# Side-chain changes in a minibinder against KefF

The target is the glutathione-regulated potassium-efflux system oxidoreductase KefF.

Target sequence: IQGASLLIVWQHPMQWYSIPPLLKLWIDKVFSHGWAYGHGGTALHGKHLLWAVTTGGGESHFEIGAHPGFDVLSQPLQATAIYCGLNWLPPFAMHCTFICDDETLEGQARHYKQRLLEWQEAHHG

Starting binder: MARRLLDDLDSALPALSTEELLALLRAEYGGPPLNRYIAVAFLRPNGSMRVQVFGPRSERARRAAGLTPRERRADRAAARFVRVLDELRRRGRR

Structure prediction before any mutation:
Amino acid sequence: IQGASLLIVWQHPMQWYSIPPLLKLWIDKVFSHGWAYGHGGTALHGKHLLWAVTTGGGESHFEIGAHPGFDVLSQPLQATAIYCGLNWLPPFAMHCTFICDDETLEGQARHYKQRLLEWQEAHHG
Amino acid sequence: MARRLLDDLDSALPALSTEELLALLRAEYGGPPLNRYIAVAFLRPNGSMRVQVFGPRSERARRAAGLTPRERRADRAAARFVRVLDELRRRGRR
């Protein structure tokens, strides 16, 4: 009996409140009609997607009010994932990459690793 | 085990090389590539993983891409997260 699942991770720095152009090109070329969506396009149904984004600024930069909230910024990618039948997981975000110290970076790397291991354990077998 | 379609995803995804993607980007935008450090990973529950990594891989390359000191620091941080993916990939291949 096959295991159920695949996790796709889009890992990138935030650029102008969005994804870098190369990631957009990747999505446009890979998530094709008849494979990822559209007539007969069921390849991604039931699979999982993790948005793993880094930002140069602090977490408070994305607080509701003064700037678009982090949840608002995720909506175009979430809509893409859902349209293709993917299960959108809570995003992994690391802030302050312009200025964070090594201890903070290592802590976030441990959290990223743990997040991936937890997904594996939950879907193993 | 993955379904036939999952096998197609892992083995049949167009493996656009970094060079091919950059060429397409240049064609679309007509200028120097707006290239940032990016990873796309495909992780199976059994721990097997495929990772595509794009962007400047060295400090020399980051400088050549015109990244500011803050951007270079941010890209070095992103590289640390790519090492998480590499570690898990090696573990899953055991």
């Amino acid at each position: 009996i096959q295991g159920a699942s695949l996790l796709i991770v889009w890992q990138h720095p935030m650029q102008w409140y969005s994804i870098p152009p190369l990631l957009k090109l990747w999505i446009d070329k890979v998530f094709s009609h008849g494979w990822a969506y559209g007539h007969g396009g069921t390849a991604l149904h039931g699979k999982h997607l993790l948005w793993a984004v880094t930002t140069g600024g602090g977490e408070s930069h994305f607080e509701i009010g003064a700037h678009p909230g982090f949840d608002v910024l995720s909506q175009p990618l979430q809509a893409t994932a859902i349209y293709c039948g993917l299960n959108w997981l809570p995003p992994f975000a690391m802030h302050c990459t312009f200025i964070c110290d090594d201890e903070t970076l290592e802590g976030q790397a441990r959290h990223y690793k743990q997040r991936l291991l937890e997904w594996q354990e939950a879907h193993h077998g | 085990m993955a379904r036939r379609l999952l096998d197609d995803l892992d083995s049949a995804l167009p493996a656009l090389s970094t060079e091919e993607l950059l060429a397409l980007l240049r064609a679309e935008y007509g200028g120097p590539p707006l290239n940032r450090y990016i990873a796309v990973a495909f992780l199976r529950p059994n721990g097997s993983m495929r990772v595509q990594v794009f962007g400047p891989r060295s400090e020399r390359a980051r400088r050549a891409a015109g990244l500011t000191p803050r951007e270079r620091r941010a890209d070095r941080a992103a590289a640390r997260f790519v090492r998480v993916l590499d570690e898990l990939r090696r573990r899953g291949r055991r």

All structures here are computer models, and every effect on binding is predicted from them rather than measured.

## The binder's loops

The first variant changes binder leucine 34 to tryptophan and asparagine 46 to tyrosine, and is predicted to be severely damaging. Originally, Leu34 rests against target Pro21, and Asn46 grazes target His124. The variant cannot be placed reliably on the target. The larger rings may not fit, but neither can be blamed individually. The starting design remains the current lead.

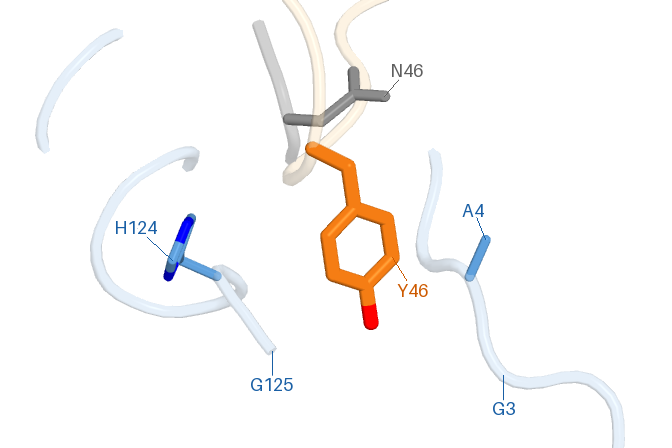
Asparagine 46 (gray) to tyrosine (orange), with target Gly3, Ala4, His124 and Gly125 in blue. These views use one predicted model apiece and draw its polar contacts as dashes; some don't hold up in repeat predictions, and the text doesn't count them.

With leucine 9 to phenylalanine, the modelled interaction gets weaker. Leu9 nestles among target Leu6, Trp35 and Leu44. The ring loses target Leu44, while binder Leu43 separates from target Gln120. A branched side chain seems to suit this hydrophobic patch better than a flat ring, so Leu9 stays.

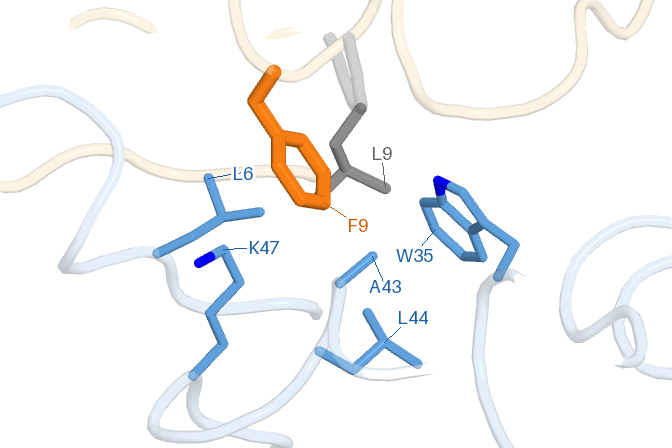
Leucine 9 to phenylalanine, near target Leu6, Trp35 and Leu44.

## The helices and the approach to the first strand

Changing leucine 25 to tyrosine and phenylalanine 81 to leucine is predicted to be advantageous. In the binder's second helix, Leu25 hardly reaches the target, whereas Tyr25 lies against target Pro21 and Leu22. In the fourth helix, the smaller Leu81 keeps target Met94, Ala109 and Tyr112 but gives up Thr54, Leu105 and Gln108. Covering more nonpolar surface at position 25 may explain the gain, though the pairing leaves this open. Both changes enter the current lead.

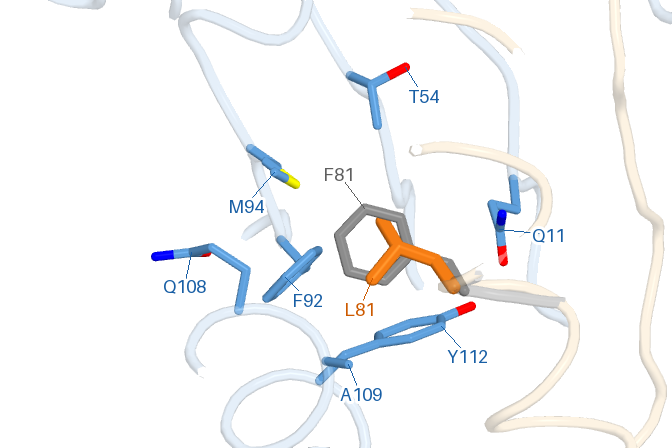
Phenylalanine 81 to leucine, among target Thr54, Phe92, Met94, Ala109 and Tyr112.

The modelled interaction gets stronger with tyrosine 37 to isoleucine, which is carried forward. Either residue, in the loop before the binder's first strand, only skims target His12 and Pro13, so contacts do not explain the result. Isoleucine's preference for an extended backbone might help set up the strand.

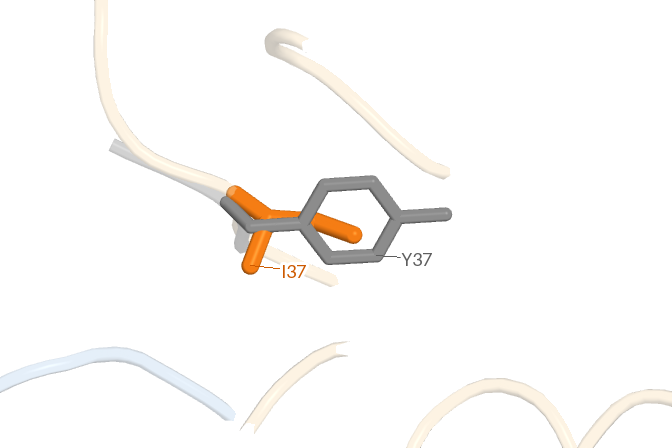
Tyrosine 37 to isoleucine, with no target residue near enough to draw.

Leucine 22 to lysine with leucine 24 to glutamine is predicted to be tolerated. In the second helix, position 22 loses a faint contact with target Leu22, and position 24 loosens against target Lys29. Neither binder leucine appears essential. A tie leaves the current lead in place, so these changes are dropped.

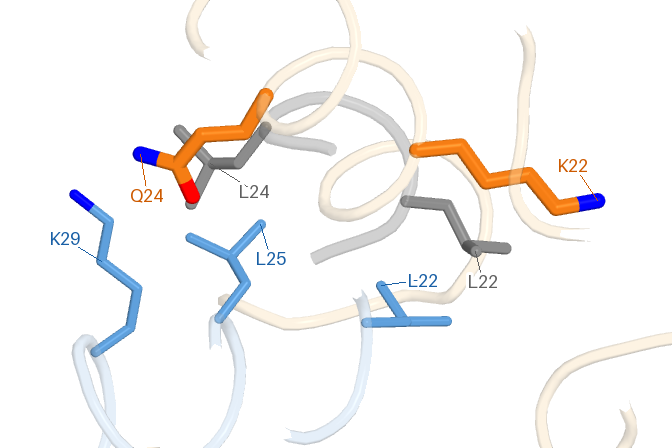
Leucine 22 to lysine and leucine 24 to glutamine, beside target Leu22, Leu25 and Lys29.

Glutamate 87 to tryptophan leaves the modelled interaction about the same. A salt bridge from the fourth helix to target Lys113 gives way to ring packing against that lysine, which binder Leu88 no longer contacts. The gains and losses may cancel, and Glu87 stays.

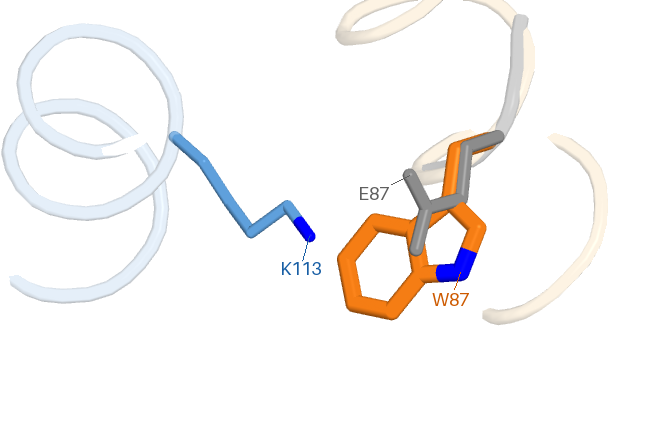
Glutamate 87 to tryptophan, next to target Lys113.

## The loops and the paired strand

Together, leucine 16 to isoleucine and leucine 34 to proline make the modelled interaction stronger. Position 16 shifts from target Lys29 to Val30. Nearby, binder Leu13 gains target Leu6, and binder Pro14 gains target Val30 and Trp35, suggesting that the loop settles onto this hydrophobic surface. Pro34 keeps the leucine's contact with target Leu22 and may stiffen its own loop. The credit cannot be divided, and both join the current lead.

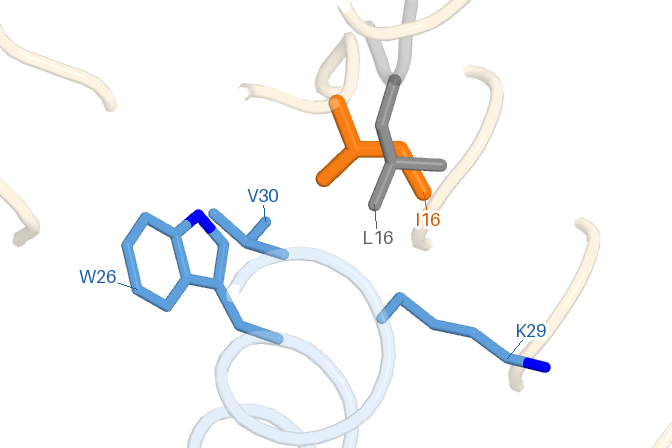
Leucine 16 to isoleucine, with target Trp26, Lys29 and Val30.

Phenylalanine 42 to arginine plus leucine 85 to phenylalanine is predicted to be tolerated, and is not kept. On the first strand, Phe42 fits against target Leu6, Ile8 and Trp26, packing that arginine largely forfeits. Position 85, previously against target Tyr112 alone, now also reaches Val9 and Leu116. A helpful change could be masking a harmful one.

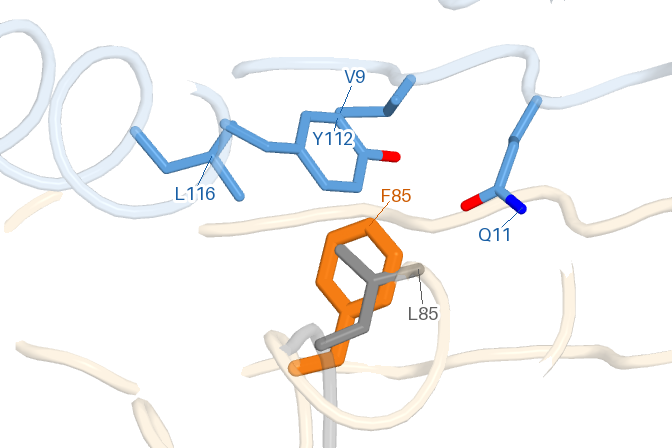
Leucine 85 to phenylalanine, facing target Val9, Gln11, Tyr112 and Leu116.

Alanine 12 to glycine makes no appreciable difference to predicted binding. This loop position trades a glancing contact with target Ala43 for one with Trp35, so its methyl group probably contributes little. Ala12 remains.

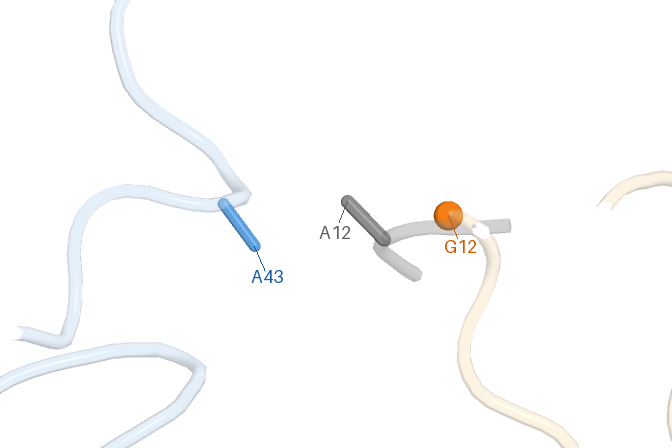
Alanine 12 to glycine, near target Ala43.

With alanine 39 to isoleucine and arginine 44 to glutamate, the modelled interaction holds steady. Position 39 keeps its hydrogen bond to target Gln11, which joins the backbones and needs no particular side chain. Position 44 only brushes target Leu6, Trp119 and Gln120 with either charge, perhaps explaining the indifference. Neither strand change is adopted.

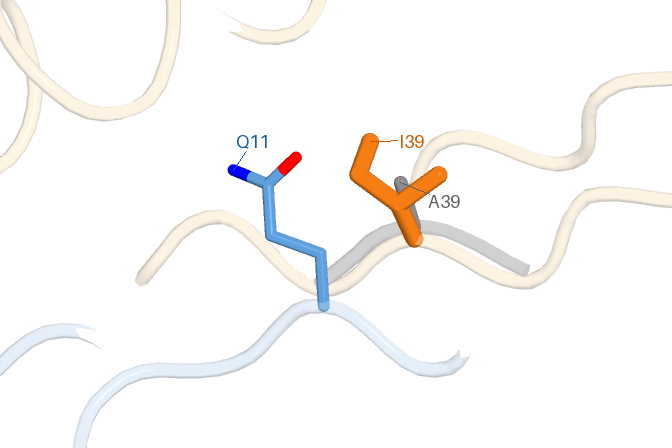
Alanine 39 to isoleucine, alongside target Gln11.

## Around target Trp26

Arginine 3 to lysine with leucine 21 to phenylalanine is predicted to be tolerated. Position 3 has no lasting target contact in either form, and Phe21 meets target Leu22, Leu25 and Trp26 as leucine does. Binder Glu28 and Tyr29 gain target Leu25 while other contacts lapse, including binder Ile16 with target Val30. The ring seems merely to redistribute packing, and the current lead stands.

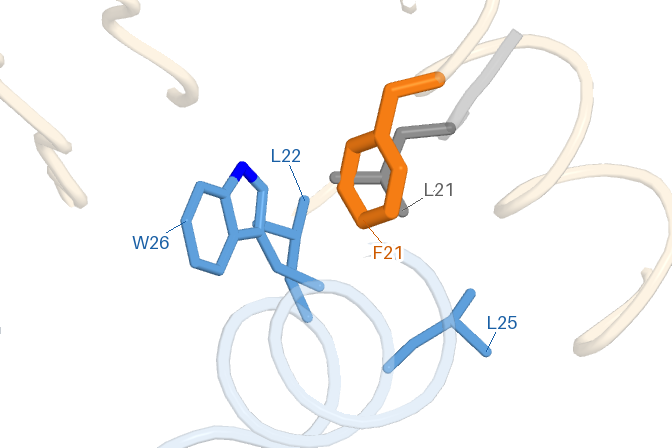
Leucine 21 to phenylalanine, against target Leu22, Leu25 and Trp26.

After valine 40 to glutamate, the modelled interaction is essentially unchanged. This strand position keeps target Trp26 and exchanges Trp10 for Leu23. A charge among hydrophobic residues is usually costly, and the contacts do not explain why it passes here. Val40 is retained.

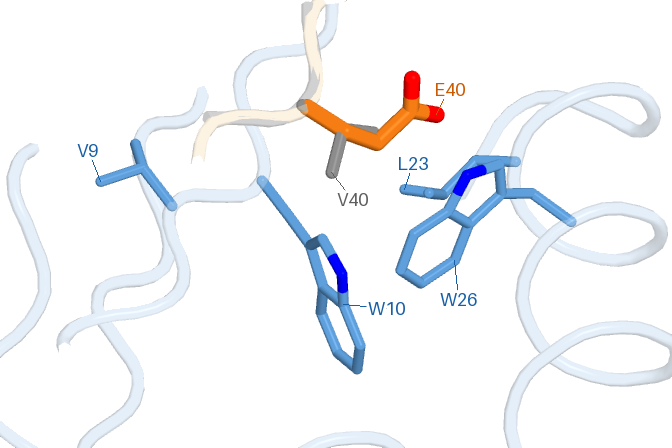
Valine 40 to glutamate, among target Val9, Trp10, Leu23 and Trp26.

## Polar side chains at the interface

Tyrosine 25 to phenylalanine with arginine 73 to glutamine is predicted to be tolerated. Phe25 covers the same target Pro21, Leu22 and Leu25, suggesting that the hydroxyl is dispensable. In the fourth helix, Gln73 still leans on target Phe98 and hydrogen-bonds to the Cys100 backbone, but loses arginine's bond to the Phe98 backbone. Neither change is kept.

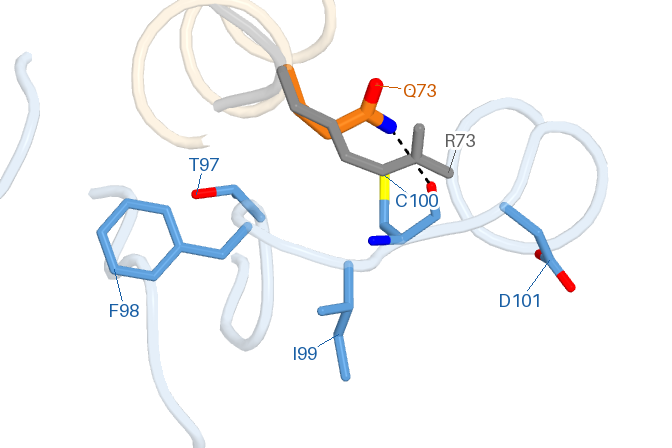
Arginine 73 to glutamine, beside the target loop from Thr97 to Asp101.

Predicted binding also stays level with alanine 15 to serine and arginine 80 to lysine. Loop position 15 gives up only a marginal contact with target Val30. Lys80 preserves the salt bridge to target Glu106 and the packing against Leu105 and Ala109, so either long, positive side chain appears to serve. The current lead is unchanged.

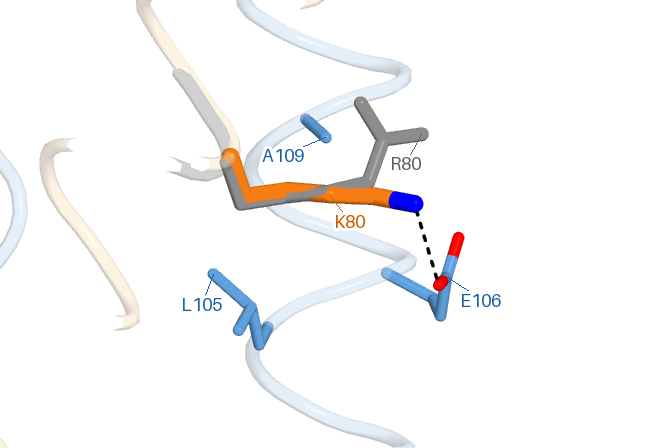
Arginine 80 to lysine, with target Leu105, Glu106 and Ala109.

Tyrosine 29 to glutamine and arginine 44 to lysine are predicted to be tolerated together, and are set aside. In the second helix, Tyr29 has no stable target partner, and Gln29 just grazes target Pro21. Lys44 stays as loosely engaged as arginine with target Leu6, Trp119 and Gln120. Both positions look peripheral.

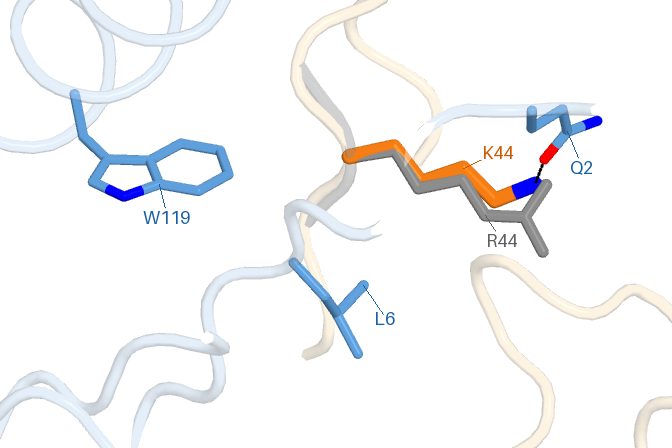
Arginine 44 to lysine, near target Gln2, Leu6 and Trp119.

## Hydrophobic contacts of the early loop and the helices

Changing leucine 13 to phenylalanine and leucine 21 to alanine leaves the modelled interaction much as it is. Position 13 keeps target Leu44 and swaps Leu6 for Ile8 and Trp35, while Ala21 surrenders most of the packing against target Leu22, Leu25 and Trp26. The effects may offset, or both may be small. Neither change is carried forward.

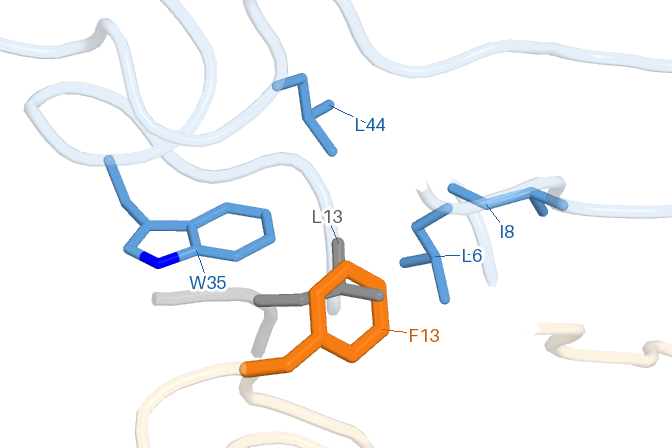
Leucine 13 to phenylalanine, among target Leu6, Ile8, Trp35 and Leu44.

On its own, leucine 13 to alanine is predicted to be tolerated. The contacts with target Leu6 and Leu44 vanish without evident cost, a reminder that a visible contact need not contribute much. The current lead keeps Leu13.

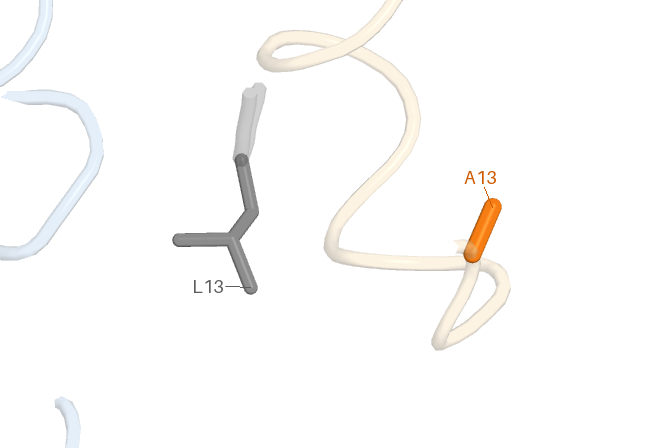
Leucine 13 to alanine, with the old binder overlaid on the new pose and no target residue close enough to draw.

Leucine 81 to phenylalanine with glutamate 87 to isoleucine makes the modelled interaction neither stronger nor weaker, and is not adopted. The restored ring regains its broad contact, including target Thr54, Met94, Leu105 and Gln108, while Ile87 loses the salt bridge to target Lys113. This hints that the earlier gain owes more to Tyr25 than to Leu81, though position 81 is never changed alone.

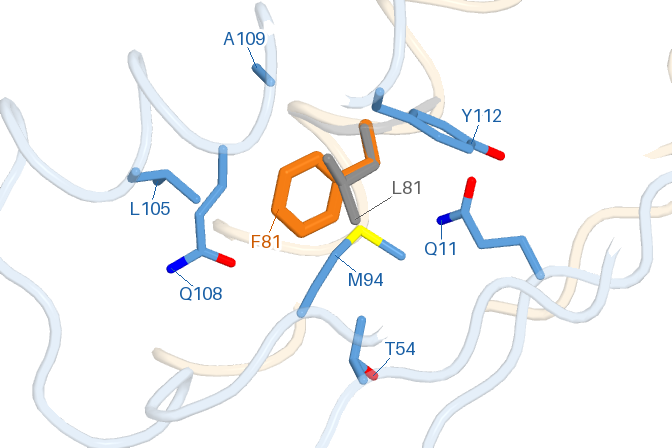
Leucine 81 to phenylalanine, facing target Thr54, Met94, Leu105, Gln108 and Tyr112.

## The whole interface

The best design carries leucine 16 to isoleucine, leucine 25 to tyrosine, leucine 34 to proline, tyrosine 37 to isoleucine and phenylalanine 81 to leucine. Its interface is modelled with confidence, and its predicted interaction is far stronger than the starting design's.

Final binder: MARRLLDDLDSALPAISTEELLALYRAEYGGPPPNRIIAVAFLRPNGSMRVQVFGPRSERARRAAGLTPRERRADRAAARLVRVLDELRRRGRR

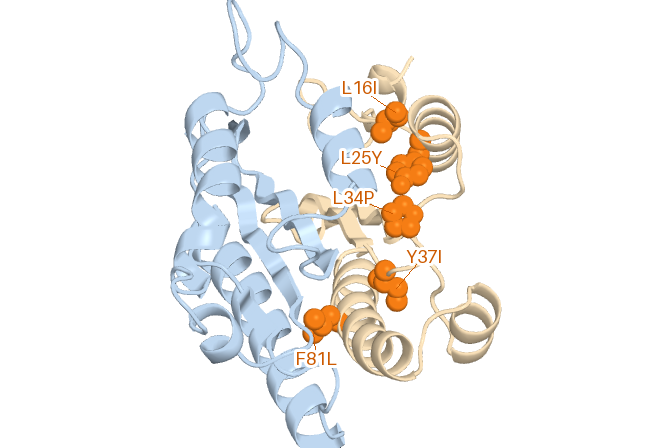
The final complex, with the target pale blue, the binder pale orange and the changed side chains as orange spheres.

The predictions favor a binder whose strand pairs, through the backbone at positions 39, 41 and 43, with target Gln11, Val9 and Leu7. Its fourth helix lays nonpolar residues at 81, 84, 85 and 88 along the target helix around Tyr112, with a hydrogen-bond donor at 73 and a positive residue at 80.

The predicted gains come with isoleucine at binder position 37, an aromatic ring at 25 alongside Leu81, and Ile16 together with Pro34. Positions 13, 21, 44 and 87 accept varied side chains. The models argue against phenylalanine in place of binder Leu9 and, most strongly, against combining tryptophan at 34 with tyrosine at 46.